Student: The target is large ribosomal subunit protein uL13 from Candidatus Woesearchaeota.

Target sequence: MIIIDANNLVLGRLAARAAKLCLMGEKVSIINCEKAVISGNKKQLLEKWRVRLHLGQPRKGPLYYRAPAPFVRRAVRGMLPHKNARGREAFSRLRCFSSAPKGLEGKGVRIDRADVTKLPNLKYVRIGELCRLIGAKA

Starting binder: HDEFPPGISERMMKRIIKAIARLMGMNLSDEEVELIYMIIEIVLGYDPRKLTRKQLELVLESYNSQ

This is the structural model for those sequences.
Amino acid sequence: MIIIDANNLVLGRLAARAAKLCLMGEKVSIINCEKAVISGNKKQLLEKWRVRLHLGQPRKGPLYYRAPAPFVRRAVRGMLPHKNARGREAFSRLRCFSSAPKGLEGKGVRIDRADVTKLPNLKYVRIGELCRLIGAKA
Amino acid sequence: HDEFPPGISERMMKRIIKAIARLMGMNLSDEEVELIYMIIEIVLGYDPRKLTRKQLELVLESYNSQ
Repeated sequence: MIIIDANNLVLGRLAARAAKLCLMGEKVSIINCEKAVISGNKKQLLEKWRVRLHLGQPRKGPLYYRAPAPFVRRAVRGMLPHKNARGREAFSRLRCFSSAPKGLEGKGVRIDRADVTKLPNLKYVRIGELCRLIGAKA
Repeated sequence: HDEFPPGISERMMKRIIKAIARLMGMNLSDEEVELIYMIIEIVLGYDPRKLTRKQLELVLESYNSQ
């Protein structure tokens, strides 16, 4: 089993690596999902997209995915061939957590190429902040 | 015609998003395409496969123009 600490890791690169590991047969646990990052000023962009598209009130979407662990898990699913048995089995090897469950604290490895310091301009938003903005209840 | 065929898959729509972005001068990684798809679906609450080409172009312009 491989434990990945999502703290300061860029979501897309983190998810791509996790997907590859799962396809290779590894069990993967991603901890601290709320501390993963999305590059750029995506918070401001998300608000502008709604206004510019004139979509009105958002439809009720899948509220489940508006929390950090499910959001990260969904990103990994999008990088797997989840319609076939191989992809579904790979996806079943993945677990995602907000914070760290007991027994996994401090055990996560980092992915150097996904580290936030590898961004060209260091502008980013954390998944925890994004999810609070779109899902909005403690 | 700005509409996409009914019944289009998520995978095919992501390929279309990437292709449209390329025509607009953007070289999106697969990770960026996935993020854009998720933002439309999860954050905005709309099915990305039902947006028109013009709506997708507006999304991509907003993504690129920070």

Tutor: All the structures and binding effects we discuss are computed, with none measured.

Student: The first step is p.Glu10Ala + p.Tyr63Leu. Binder Glu10 forms a salt bridge with target Arg74, and binder Tyr63 rests against target Lys42 and Trp49. What happens?

Tutor: Predicted affinity falls. Ala10 has no stable contact, Leu63 keeps only Trp49, and binder Glu34 also loses its bridge to Arg74. Lost charge pairing and reduced packing could each contribute.

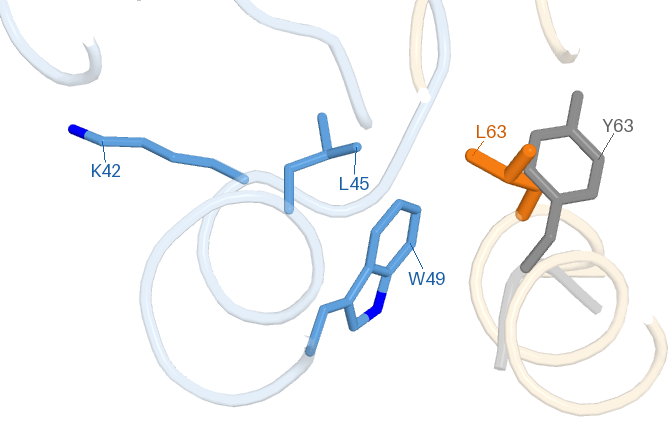
Binder p.Tyr63Leu, old side chain gray and new orange, with target Lys42, Leu45 and Trp49 in blue. Here and below, any dashes link polar atoms that lie close in one sampled model; the text counts only contacts that most of the models share.

Student: Back on the starting design, what about p.Met38Ile + p.Gln66Asp? Met38 lies against target Phe71, Arg74 and Ala75, while Gln66 grazes target Gly40 and Asn41.

Tutor: Computed binding hardly moves, so neither is kept. Ile38 has the same partners, and Asp66 meets target Leu45. One hydrophobic side chain may simply stand in for another at 38.

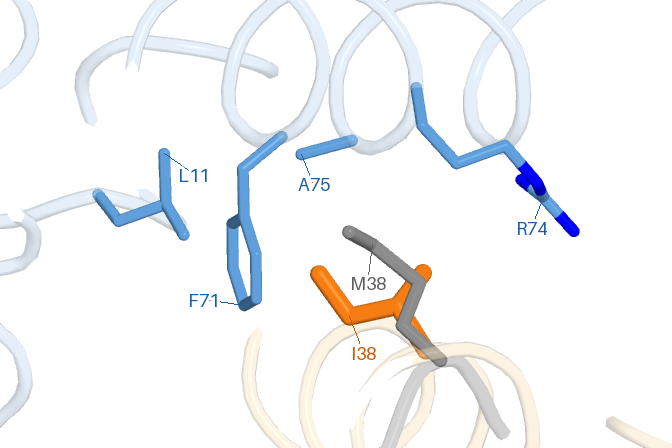
Binder p.Met38Ile beside target Phe71, Arg74 and Ala75.

Student: And p.Lys14Tyr? In the binder's first helix, Lys14 hydrogen-bonds to the backbone of target Gly78, close to the positive charge of target Arg74.

Tutor: Computed binding goes down. The modelled placement is too uncertain for contacts to explain why.

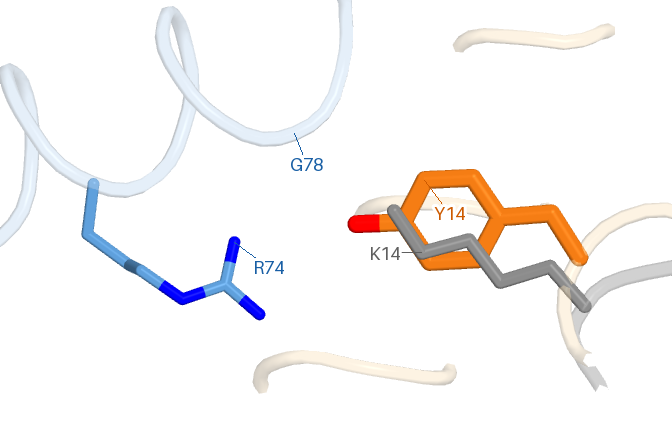
Binder p.Lys14Tyr near target Arg74 and Gly78.

Student: Next is p.Ile42Met + p.Ser62Ala. Ile42 nestles among target Tyr65, Arg66 and Phe71, with a backbone hydrogen bond to Arg66. Ser62 touches target Trp49 and hydrogen-bonds to target Arg52.

Tutor: Predicted affinity falls. Met42 trades Arg66 for target Arg74, and Ala62 retains only Trp49. The missing hydrogen bonds may matter, but either substitution could be responsible.

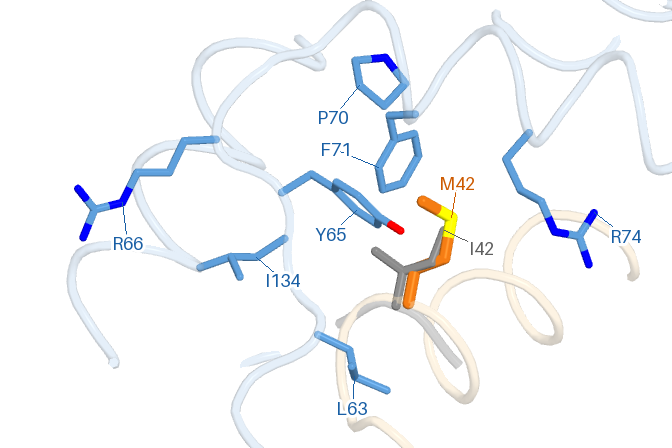
Binder p.Ile42Met among target Tyr65, Arg66, Phe71 and Arg74.

Student: What of p.Met24Arg + p.Glu34Asn? Met24 has no lasting target contact. Glu34, in the second helix, pairs with target Arg74 and lies against target Gly78 and Met79.

Tutor: Predicted affinity rises, making this the best design so far. Asn34 gives up the salt bridge, keeps the packing and hydrogen-bonds to the backbone of target Ala75. Binder Leu51 also reaches target Leu55. An amide can donate a bond to backbone oxygen, which may explain the gain, though Arg24 could contribute despite having no steady partner.

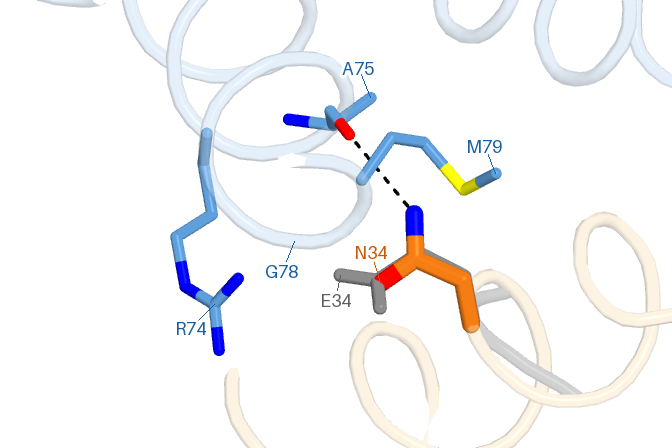
Binder p.Glu34Asn with target Arg74, Ala75, Gly78 and Met79.

Student: With those carried forward, how does p.Ile39Leu fare? Ile39, also in the second helix, touches target Trp49.

Tutor: Computed binding goes up, and Leu39 stays. It contacts target Lys42 as well as Trp49, and binder Ile36 and Ile40 now meet that ring, although binder Ser62 leaves it and the Leu51 contact goes. Moving the side chain's branch outward probably lets the helix fit better around Trp49.

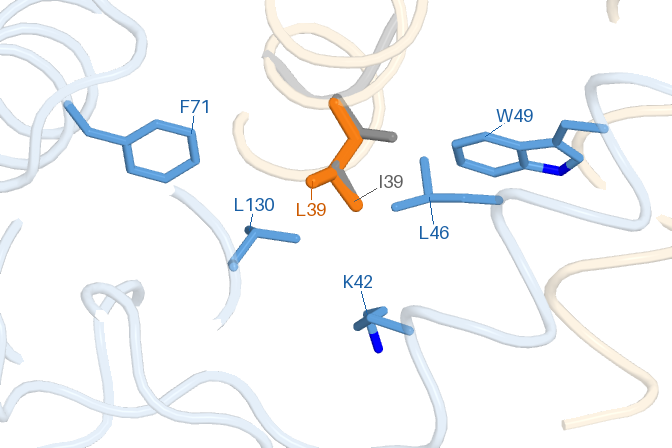
Binder p.Ile39Leu beside target Lys42, Leu46 and Trp49.

Student: Then p.Val43Pro + p.Tyr46Phe? Val43 contacts target Leu46 and Ile134, with a backbone hydrogen bond to target Arg50. Binder Tyr46, in a loop, leans on target Leu55.

Tutor: Predicted affinity is about level, and the pair is left behind. Both new residues keep those hydrophobic partners. The Arg50 bond goes, perhaps offset by added packing from binder Leu44 and Tyr63.

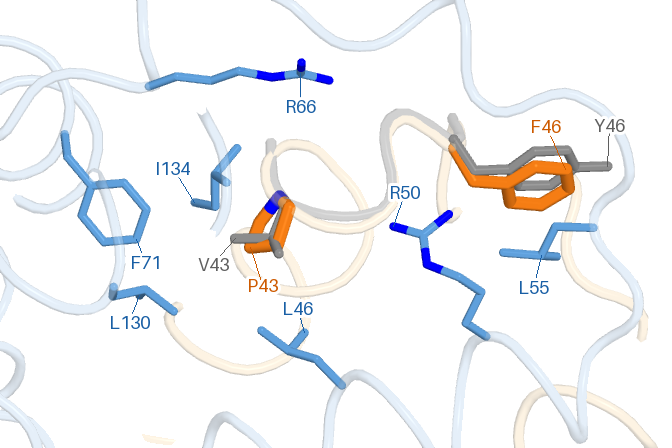
Binder p.Val43Pro + p.Tyr46Phe with target Leu46, Arg50, Leu55 and Ile134.

Student: What does p.Glu10His do? Glu10 now forms salt bridges with target Arg74 and Arg77.

Tutor: Predicted affinity falls sharply. His10 finds no stable partner, and binder Ile42 and Val43 lose contacts too. Histidine is mostly neutral, so this arginine patch likely needs glutamate's negative charge.

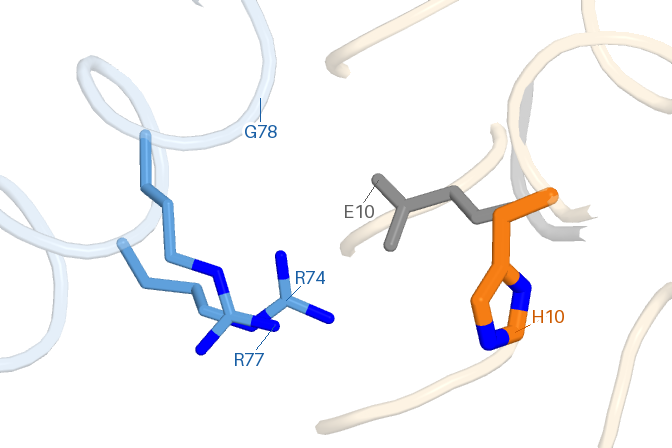
Binder p.Glu10His near target Arg74, Arg77 and Gly78.

Student: Consider p.Glu31Thr + p.Val59Asp. Glu31 lies along target Gly12, Ala16 and Met79. Val59, in the third helix, contacts target Trp49 and Leu53, with a backbone hydrogen bond to Trp49.

Tutor: Here computed binding goes down. Thr31 no longer reaches Ala16, and Asp59 exchanges valine's contacts for a salt bridge with target Arg52. The new charge pair apparently cannot repay the lost packing.

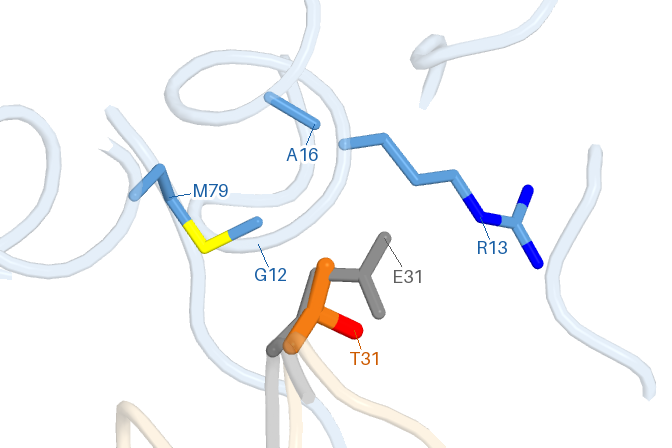
Binder p.Glu31Thr beside target Gly12, Ala16 and Met79.

Student: And p.Glu41Tyr? Glu41 forms a salt bridge from the second helix to target Arg74.

Tutor: That lowers predicted affinity. Tyr41 settles against target Pro62 instead, and binder Val43 loses its bond to target Arg50. An aromatic contact seems a poor replacement for an acid beside Arg74.

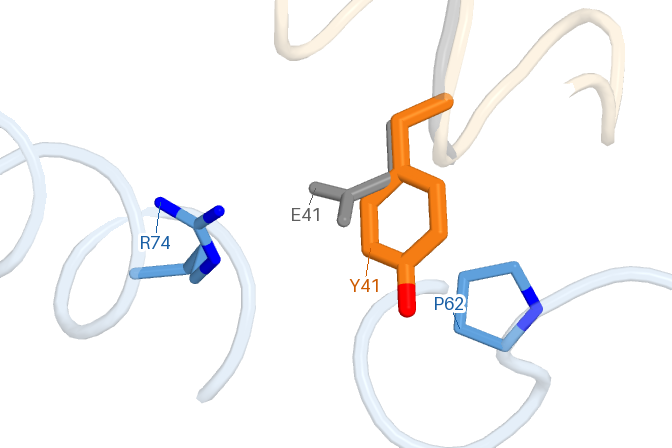
Binder p.Glu41Tyr with target Pro62 and Arg74.

Student: The next step is p.Lys14Tyr + p.Ser62Ile. Lys14 still bonds to target Gly78 near target Arg74, and Ser62 hydrogen-bonds to target Arg52.

Tutor: Computed binding goes up, and both join the best design so far. Tyr14 hydrogen-bonds to Arg74 and rests on Gly78, while Ile62 spreads across target Lys48, Trp49 and Arg52. Less charge repulsion and broader packing may outweigh losses elsewhere, including binder Glu61's bridge to Arg52. Since p.Lys14Tyr alone was unfavorable earlier, either Ile62 supplies the gain or tyrosine's value depends on its surroundings.

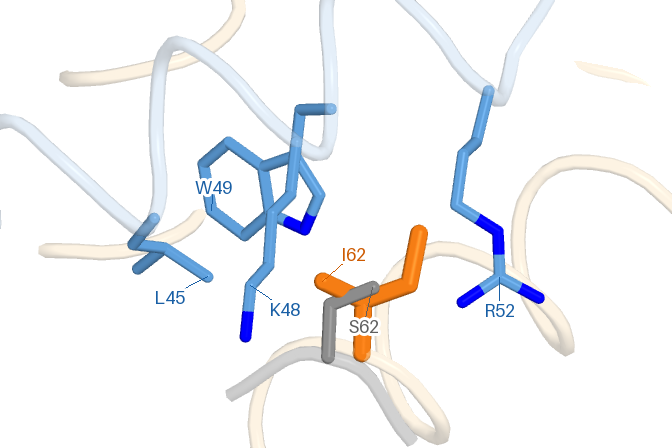
Binder p.Ser62Ile among target Leu45, Lys48, Trp49 and Arg52.

Student: What about p.Tyr14Lys + p.Leu58Asn? Tyr14 has the contacts you just described, and Leu58 sits against target Arg52 and Leu53.

Tutor: Predicted affinity falls. Lys14 regains its bond to target Gly78 but puts positive charge beside target Arg74 again, and Asn58 only brushes Leu53. Repulsion and lost packing are both plausible causes, so tyrosine's own contribution remains unsettled.

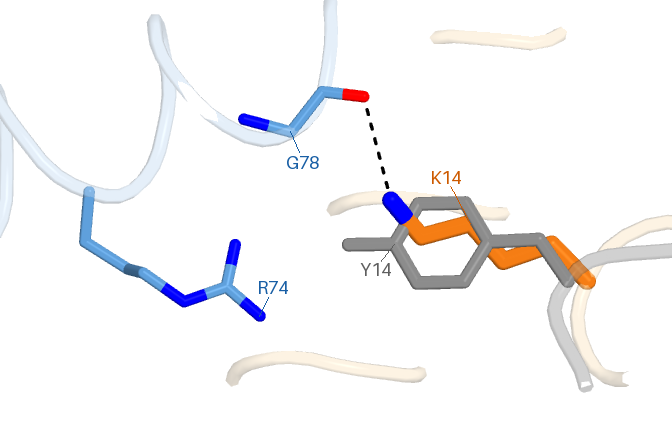
Binder p.Tyr14Lys near target Arg74 and Gly78.

Student: How about p.Tyr14Trp + p.Leu35Trp? Tyr14 engages target Arg74 and Gly78, while Leu35 touches Ile38 on a target strand.

Tutor: Computed binding goes down steeply. Trp14 keeps Gly78 but loses the Arg74 hydrogen bond. Trp35 adds target Phe71, yet binder Ile42 loses its packing against target Arg66. The missing hydroxyl may matter, or the bulky rings may disturb the fit.

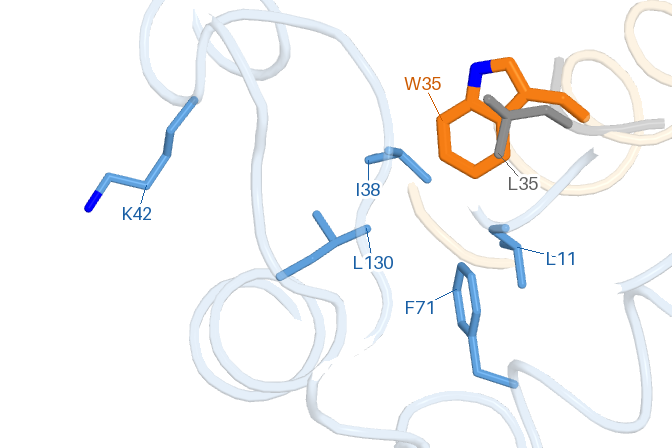
Binder p.Leu35Trp beside target Leu11, Ile38 and Phe71.

Student: And p.Asp30Leu + p.Val43Leu? Asp30 skims target Met79, and Val43 sits among target Leu46, Leu130 and Ile134.

Tutor: There is little change in predicted affinity, so neither is adopted. Leu30 lies against Met79 and Leu43 adds target Phe71, but binder Tyr14, Ile36 and Tyr63 lose packing. The gains and losses may cancel.

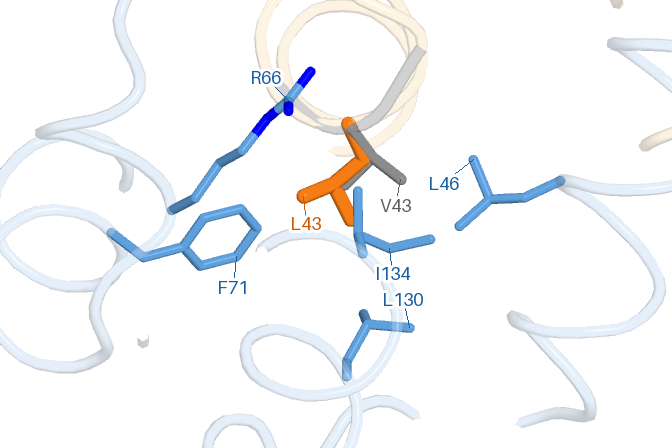
Binder p.Val43Leu among target Leu46, Phe71, Leu130 and Ile134.

Student: What follows from p.Glu10Gln + p.Ile62Lys? Glu10 pairs with target Arg74 and Arg77, and Ile62 covers target Lys48, Trp49 and Arg52.

Tutor: A large fall in predicted affinity. Gln10 makes only glancing contacts, Lys62 keeps just Trp49, and binder Tyr14 loses its partners. Glutamine has roughly glutamate's shape without its charge, which again suggests that charge matters, though placing lysine near a positive patch may also hurt.

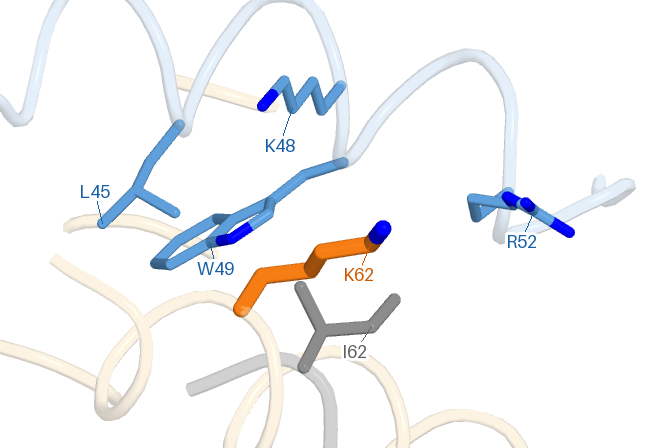
Binder p.Ile62Lys with target Lys48, Trp49 and Arg52.

Student: And p.Ile42Glu? Ile42 still contacts target Tyr65, Arg66 and Phe71, with its backbone bond to Arg66.

Tutor: Computed binding goes down. Glu42 keeps Tyr65 and forms a salt bridge with target Arg74, but loses Arg66 and Phe71. Methionine also lost Arg66, so isoleucine's shape may count alongside its hydrophobicity.

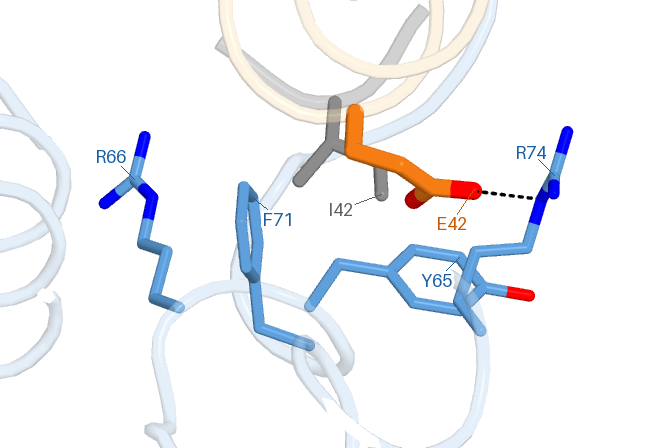
Binder p.Ile42Glu among target Tyr65, Arg66, Phe71 and Arg74.

Student: Which design is best overall?

Tutor: The one carrying p.Lys14Tyr + p.Met24Arg + p.Glu34Asn + p.Ile39Leu + p.Ser62Ile. Its predicted affinity is far above the starting design's, and its interface is modelled with confidence.

Its sequence: HDEFPPGISERMMYRIIKAIARLRGMNLSDEEVNLIYMLIEIVLGYDPRKLTRKQLELVLEIYNSQ

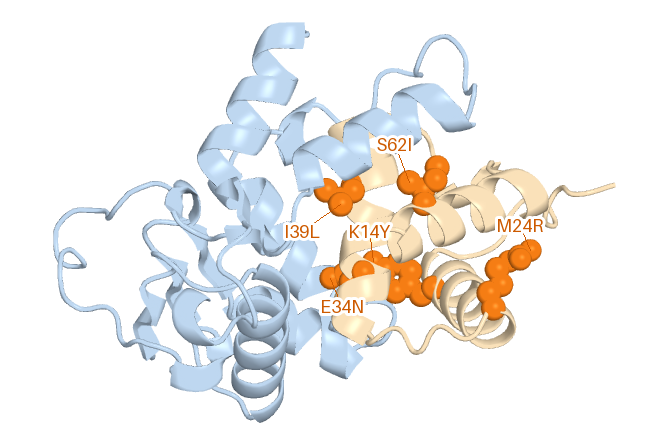
The whole complex, with the target pale blue, the binder pale orange and side chains that differ from the start as orange spheres.

Student: So what does this target want from a binder?

Tutor: The predictions favor acids at binder positions 10 and 41, facing target Arg74 and, for position 10, Arg77. They also favor a hydrophobic face on the second helix, with leucine at 39 against target Trp49 and isoleucine at 42 against target Tyr65, Arg66 and Phe71. Single substitutions support each of these choices.

Paired substitutions, less conclusively, favor binder Asn34 bonding to the target backbone, Tyr14 in company with Ile62, and hydrophobic side chains at binder positions 58, 59, 62 and 63 around target Trp49 and Leu53. Binder positions 38 and 43 appear to tolerate other nonpolar residues.

The predictions argue against neutralizing binder Glu10, putting tryptophans at both 14 and 35, or trading a well-fitted hydrophobic side chain for a salt bridge, even on this positively charged surface.